# Reading the interface between a nanobody and a RelE/ParE family toxin

The starting design is a 121-residue nanobody that sits against a mostly helical face of its target, a type II toxin-antitoxin system RelE/ParE family toxin from Verrucomicrobiae.

Target: MAASVIFHHLVQKDVNGVLRYYADEVVEALAGLFYNALLRSVDRALTNPQHFHFLRDPVRRANIPKFPYHFLYRETPHGIRILVLRHHKRHPLFGMRRK

Starting binder: QVQLVESGGALVQPGGSLRLSCAASGFTFIFSVMRWYRQAPGKEREWVAYIYAFAGFTSYEDSVKGRFTISRDDARNTVYLQMNSLKPEDTAVYYCAKSDGPLSSPSDYSWGQGTQVTVSS

Modelled complex:
């Protein structure tokens, strides 16, 4: 049975915000690079959910290499659930009530 | 295997509207970049719009901005192209395409068979 990724419904807005920021304020290619880096980090977390350290049990933090963003996730019986994508400097409580 | 099936092409008058559909299967739709291209007679296939799957991030070729809207229905694995204020120069075969990421080249895309859009009086 293949492992699966479940996204909290607000994560789409989180990701779109970052893509729009890079595309509008820098260049569209940078938005593409960010998206690829995000997908690779999601795949790493899915492949080995215990790879990243806890932020607060059961929530782990996965940094996105070369970008100042991370996502928070928790392990599920069949994979992972991603709760929030946020900037490293975002208020540390942002997204913490997402289930 | 990857299958992309376009539909909705028709003959319309200038100023008219048309919605194209692209039914997709055989891949993880939520991680893909879905694209519309078009090819007018005697011309090379040209990019029209794309949408990142999950994120819903879109971009448009300049000549269609404000007139065309790409969208997706993840539950139905379908991409749409809403075309408004159609002009004769929009006449083309419209192709749906899927890439594995935003930085792939067109030579690596999966392509549909196309649907004919004709705009004339």

Numbering runs sequentially along each chain, with no antibody scheme. All structures and binding outcomes here are computational estimates, and none has been measured.

In the binder's CDR1 loop, F31 rests against target F7 and L39. In CDR2, Y52 meets target L19 and Y35, F54 lies against target F7, V11, Q12 and V15, and F57 covers target L19, R20 and A23. Binder Y50 and S59 hydrogen-bond to target E28. In CDR3, P102 and L103 touch target G32 and L33, respectively.

Each candidate carries edits to the incumbent, the best binder so far.

## 1. A53->V

How does A53->V affect the binder's recognition of the target?

Result: Predicted recognition improves greatly, and this candidate becomes the incumbent. Binder A53 has no stable target contact, while valine just brushes target Y35. A backbone hydrogen bond also appears between binder T58 and target R20. So little new contact hardly explains the gain; the branched side chain may help shape CDR2.

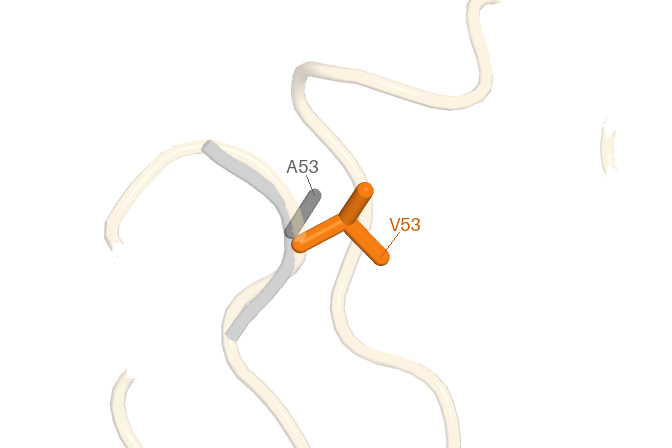
A53->V is shown with the old side chain gray and the new one orange; target residues, blue in close-ups, are too distant to appear here. Each close-up shows one of several predicted models, with close polar atoms joined by dashes; only those that persist from model to model count as bonds in the text.

## 2. Y52->Q + F54->V

If Y52->Q + F54->V goes into the binder, is the complex more or less stable?

Result: Far less stable, by prediction, so the incumbent stays. The edits remove the rings that meet target L19 and Y35 and the patch around target F7 and V15. No reliable pose emerges. Lost aromatic packing is a plausible cause, but neither edit can be singled out.

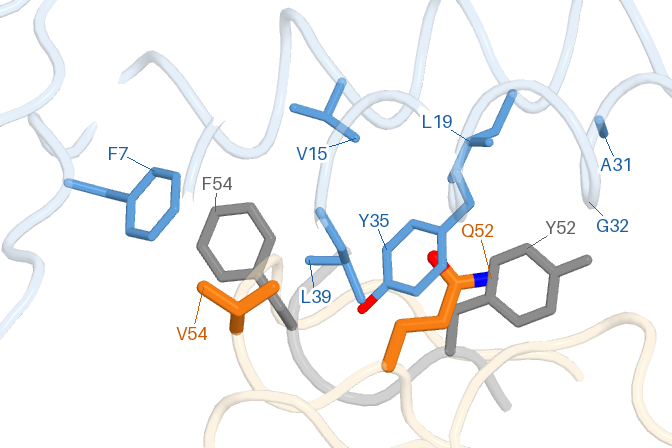
Y52->Q + F54->V is shown with target residues including F7, V15, L19 and Y35.

## 3. A55->V

How does the A55->V candidate fare against the target compared with the incumbent?

Result: It is predicted to fare about equally and is not kept. Valine preserves alanine's backbone hydrogen bond to target N16 and adds packing against target V15, N16 and Y35. Binder F54 also gains contacts, so a busier interface need not be a better one.

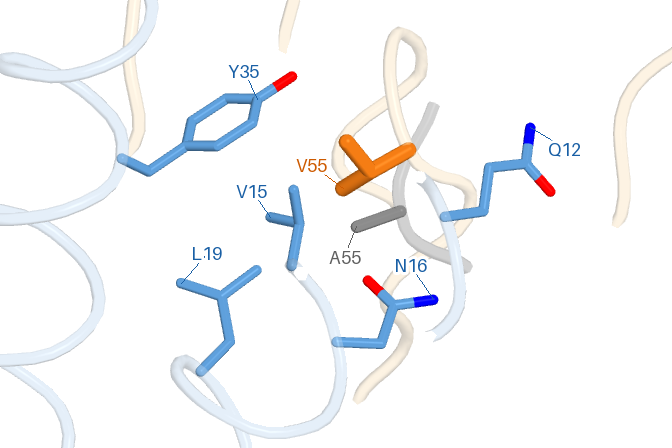
A55->V is shown with target Q12, V15, N16, L19 and Y35.

## 4. D100->E + G101->N

Briefly: D100->E + G101->N and binding?

Result: Essentially no predicted effect, and neither edit is kept. Binder position 100 makes no lasting target contact with either acidic side chain. Binder N101 settles against target N16's fellow interface asparagine, N36, which glycine only grazes, while binder T58 loses its bond to target R20.

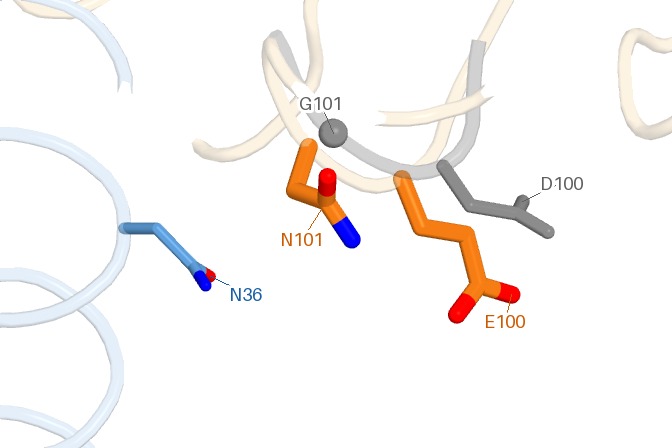
D100->E + G101->N is shown with target N36.

## 5. G56->S

What does G56->S do to recognition of the target?

Result: Predicted recognition suffers, so glycine stays. Both residues only skim target Q12 and N16, and the contacts do not explain the decline. Glycine may allow a backbone turn that is less comfortable for residues with side chains.

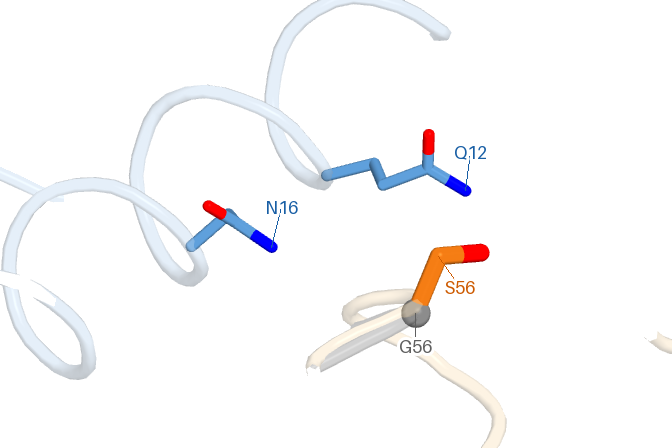
G56->S is shown with target Q12 and N16.

## 6. F54->T

With F54->T in the binder, is the complex more or less stable?

Result: The modelled complex is far less stable, and the edit is dropped. Binder F54 spreads across target F7, V11, Q12 and V15, with a backbone hydrogen bond to that glutamine. The threonine candidate cannot be placed with confidence. A small polar side chain probably cannot cover this largely hydrophobic patch.

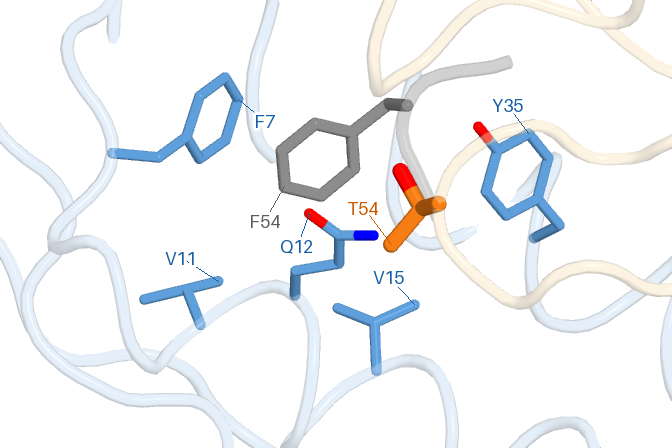
F54->T is shown with target F7, V11, Q12, V15 and Y35.

## 7. F31->V + F57->Y

How does F31->V + F57->Y fare beside the incumbent?

Result: It fares worse in prediction and is set aside. Binder V31 still reaches target L39 but loses target F7. Binder Y57 keeps the old ring's contacts and adds packing and a hydrogen bond with target E28, while binder T58 loses its bond to target R20. Reduced hydrophobic coverage may outweigh the new polar contact, though the edits are not tested separately.

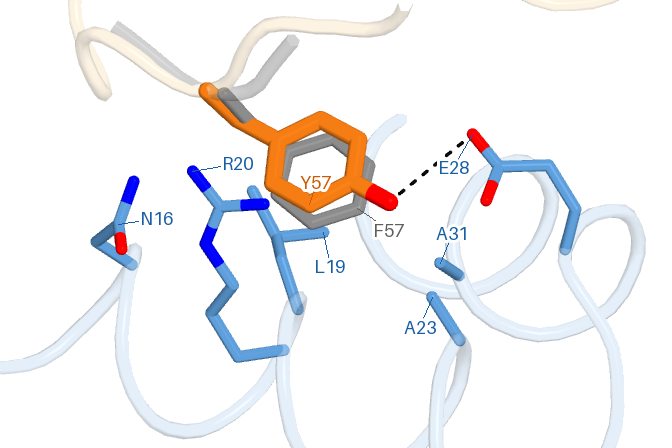
F57->Y is shown with target residues including L19, R20, A23 and E28.

## 8. Y52->R

Briefly: Y52->R and binding?

Result: It greatly impairs predicted binding, so tyrosine stays. The ring of binder Y52 lies against target L19 and Y35, whereas arginine yields no trustworthy pose. A flexible, charged side chain is probably a poor match for those leucine and aromatic surfaces.

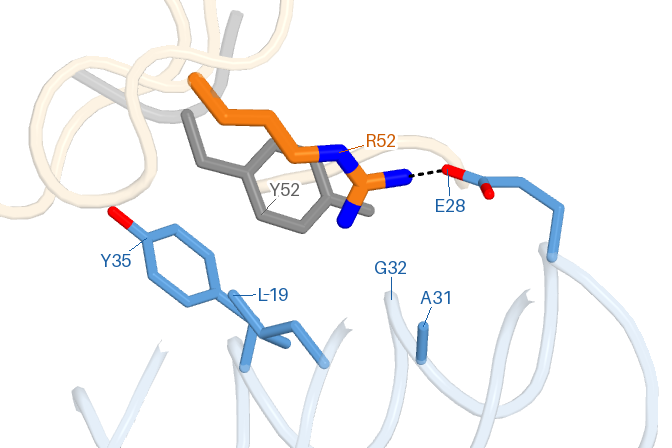
Y52->R is shown with target L19, E28, A31, G32 and Y35.

## 9. G56->K + F57->R

How does recognition of the target respond to G56->K + F57->R?

Result: Predicted recognition suffers greatly, and the incumbent stands. Binder K56 presses against target Q12, which glycine only brushes. Binder R57 keeps target L19 and forms a salt bridge with target E28, but gives up the ring's contacts with target R20 and A23. The binder's T58 bond also disappears, although its F31 and F54 gain contacts. Lost ring packing, loop strain or both could be responsible.

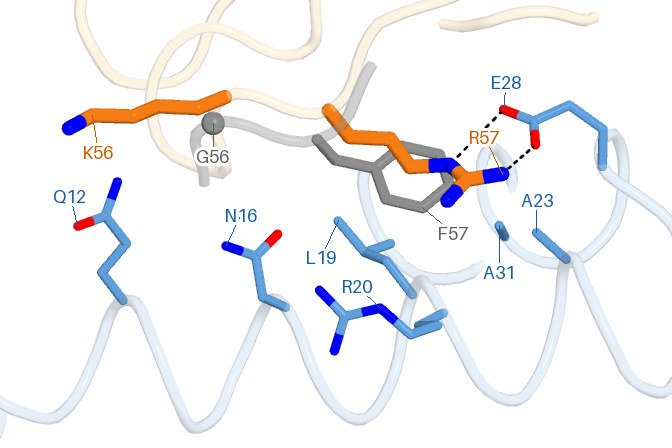
G56->K + F57->R is shown with target residues including Q12, L19, R20, A23 and E28.

## 10. Y52->V + F54->V

Does Y52->V + F54->V make the complex more or less stable?

Result: It is predicted to be far less stable, and neither edit is kept. With valines replacing the rings that cover target F7, V15, L19 and Y35, no dependable binding arrangement emerges. Hydrophobicity alone seems insufficient for this pair of positions, where reach and flat shape probably matter too.

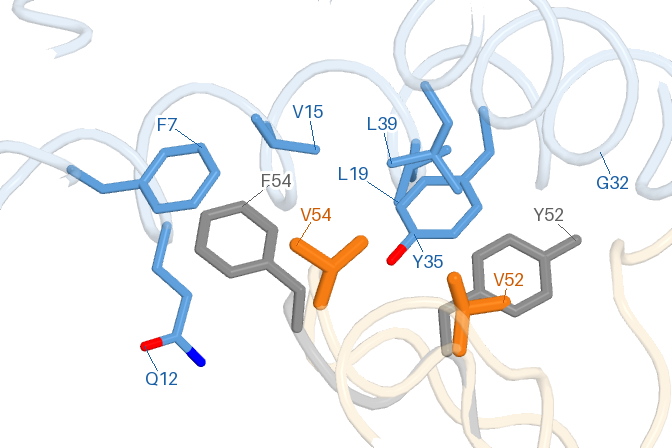
The Y52->V + F54->V candidate is laid onto the earlier design's pose, with target residues including F7, V15, L19 and Y35.

## 11. Y52->A

How does the Y52->A candidate fare relative to the incumbent?

Result: It is predicted to fare far worse and is discarded. Alanine removes the ring that meets target L19 and Y35, leaving the pose uncertain. Because it adds neither charge nor bulk, the loss of tyrosine itself is the likely problem.

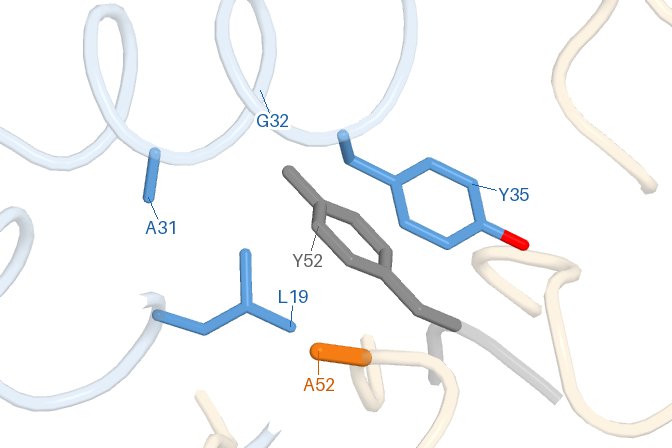
Y52->A is shown with target L19, A31, G32 and Y35.

## 12. F31->L

Briefly: F31->L and binding?

Result: It improves predicted binding and joins V53 in the new incumbent. Leucine retains phenylalanine's contacts with target F7 and L39 and also reaches target V5. Binder I30 now leans on target F7 and binder L103 on target N36. Leucine may fit this hydrophobic patch better in the present loop. The bond from binder T58 to target R20 is lost, suggesting that it is dispensable.

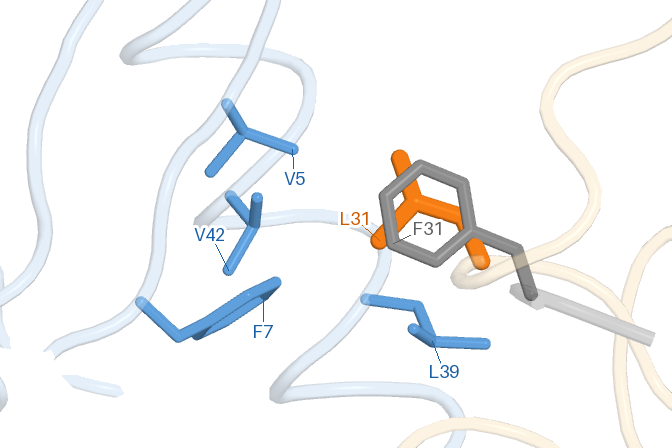
F31->L is shown with target V5, F7, L39 and V42.

## 13. I30->R + L31->F

What effect does I30->R + L31->F have on recognition of the target?

Result: Predicted recognition improves, and this candidate becomes the incumbent. Binder R30 only grazes target F7, where isoleucine sits closely. The restored F31 gives up target V5, keeps target F7 and L39, and gains a backbone hydrogen bond to target Y35. Contacts also shift in CDR2 and CDR3.

This design differs from candidate 1 only by R30, so arginine appears helpful alongside F31. Its slight contact suggests an indirect effect, perhaps on how CDR1 sits.

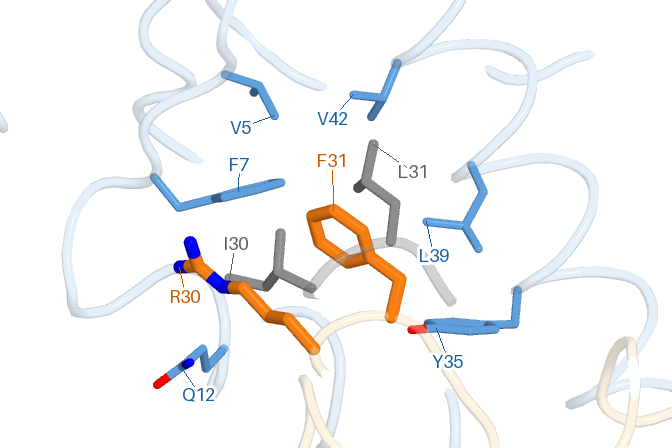
I30->R + L31->F is shown with target residues including V5, F7, Y35 and L39.

## 14. G56->Q + L103->I

If the binder takes G56->Q + L103->I, is the complex more or less stable?

Result: Far less stable, as computed, so the incumbent stays. Binder G56 just brushes target N16, whereas glutamine rests against target Q12 and hydrogen-bonds to it. Binder I103 meets target A29, G32 and L33, as leucine does. Binder F31 loses its backbone bond to target Y35. Candidate 5 makes glycine replacement a suspect, but isoleucine may contribute.

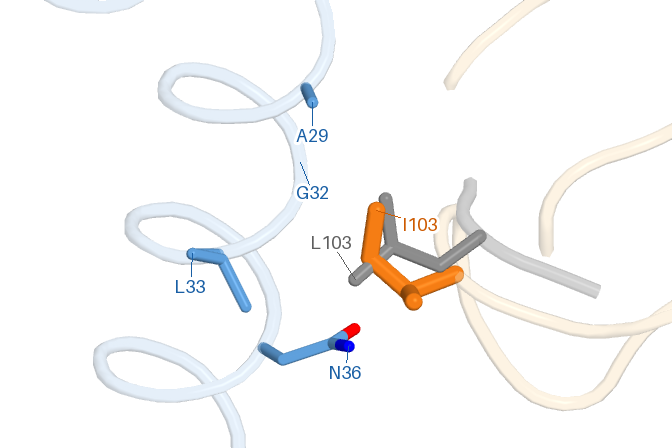
L103->I is shown with target A29, G32, L33 and N36.

## 15. Y52->Q

How does Y52->Q fare compared with the incumbent?

Result: It fares far worse in prediction and is not kept. The binder adopts a different pose, and tyrosine's packing against target L19 and Y35 gives way to a hydrogen bond from glutamine to target Y35. That polar link apparently cannot replace the ring's broad surface.

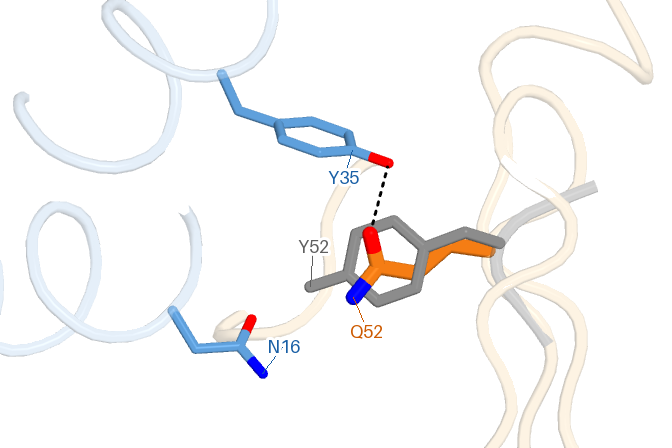
Y52->Q is shown with target N16 and Y35, with the old binder laid onto the new pose.

## 16. R30->I + D100->E

Briefly: R30->I + D100->E and binding?

Result: The pair greatly impairs predicted binding, and the incumbent stands. Binder position 30 trades a faint contact with target F7 for one with target Y35, and position 100 still has no steady partner on the target. Binder F31 loses its backbone bond to target Y35. Since D100->E is part of the neutral candidate 4, losing arginine is the likelier cause, although this pair does not isolate it.

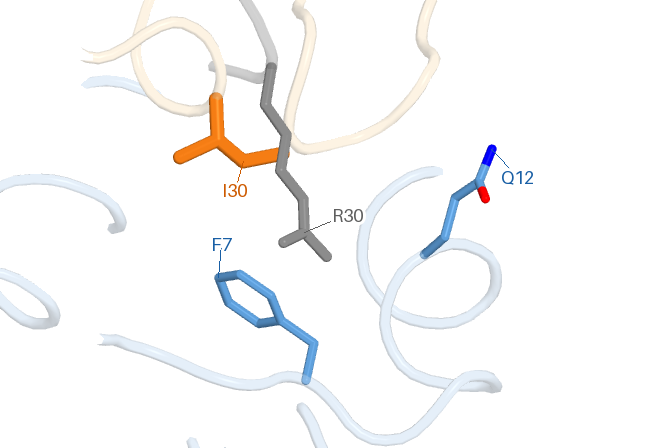
R30->I is shown with target F7 and Q12.

## What this target wants from a binder

The best design is candidate 13, which carries I30->R + A53->V relative to the start. It is predicted to bind far better than the starting design, with a confidently modelled interface.

Final binder: QVQLVESGGALVQPGGSLRLSCAASGFTFRFSVMRWYRQAPGKEREWVAYIYVFAGFTSYEDSVKGRFTISRDDARNTVYLQMNSLKPEDTAVYYCAKSDGPLSSPSDYSWGQGTQVTVSS

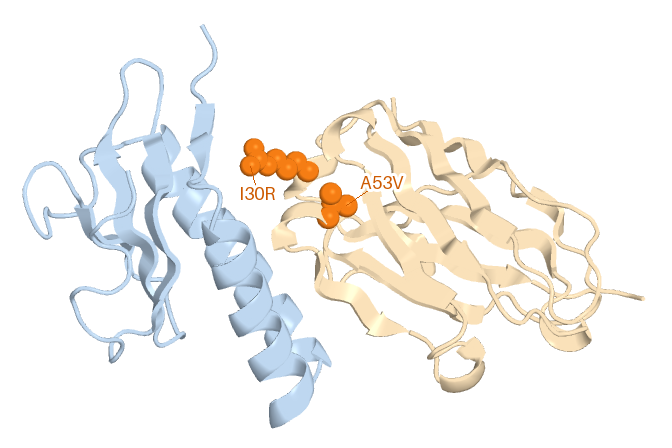
The whole final complex is shown with the target pale blue, the binder pale orange and the side chains from I30->R + A53->V as orange spheres.

The predictions favor an aromatic core in binder CDR2: Y52 against target L19 and Y35, and F54 against target F7, V11, Q12 and V15. Binder F57 also seems worth keeping over target L19, R20 and A23, though it is only changed alongside other edits. Around this core, binder Y50 hydrogen-bonds to target E28, A55 suffices beside target N16, and the nonpolar P102 and L103 cover the helix around target G32.

At binder position 31, they favor a sizeable hydrophobic side chain that reaches target F7 and L39: leucine beside binder I30 or, better, phenylalanine beside binder R30. They also favor the binder's R30, V53 and G56, which make little direct contact and may act through loop shape.

The predictions argue against replacing binder Y52 or F54 with small or polar residues, putting a charge at position 52, or adding a side chain at position 56. In these candidates, a new hydrogen bond or salt bridge never rescues a design that has lost a CDR2 ring.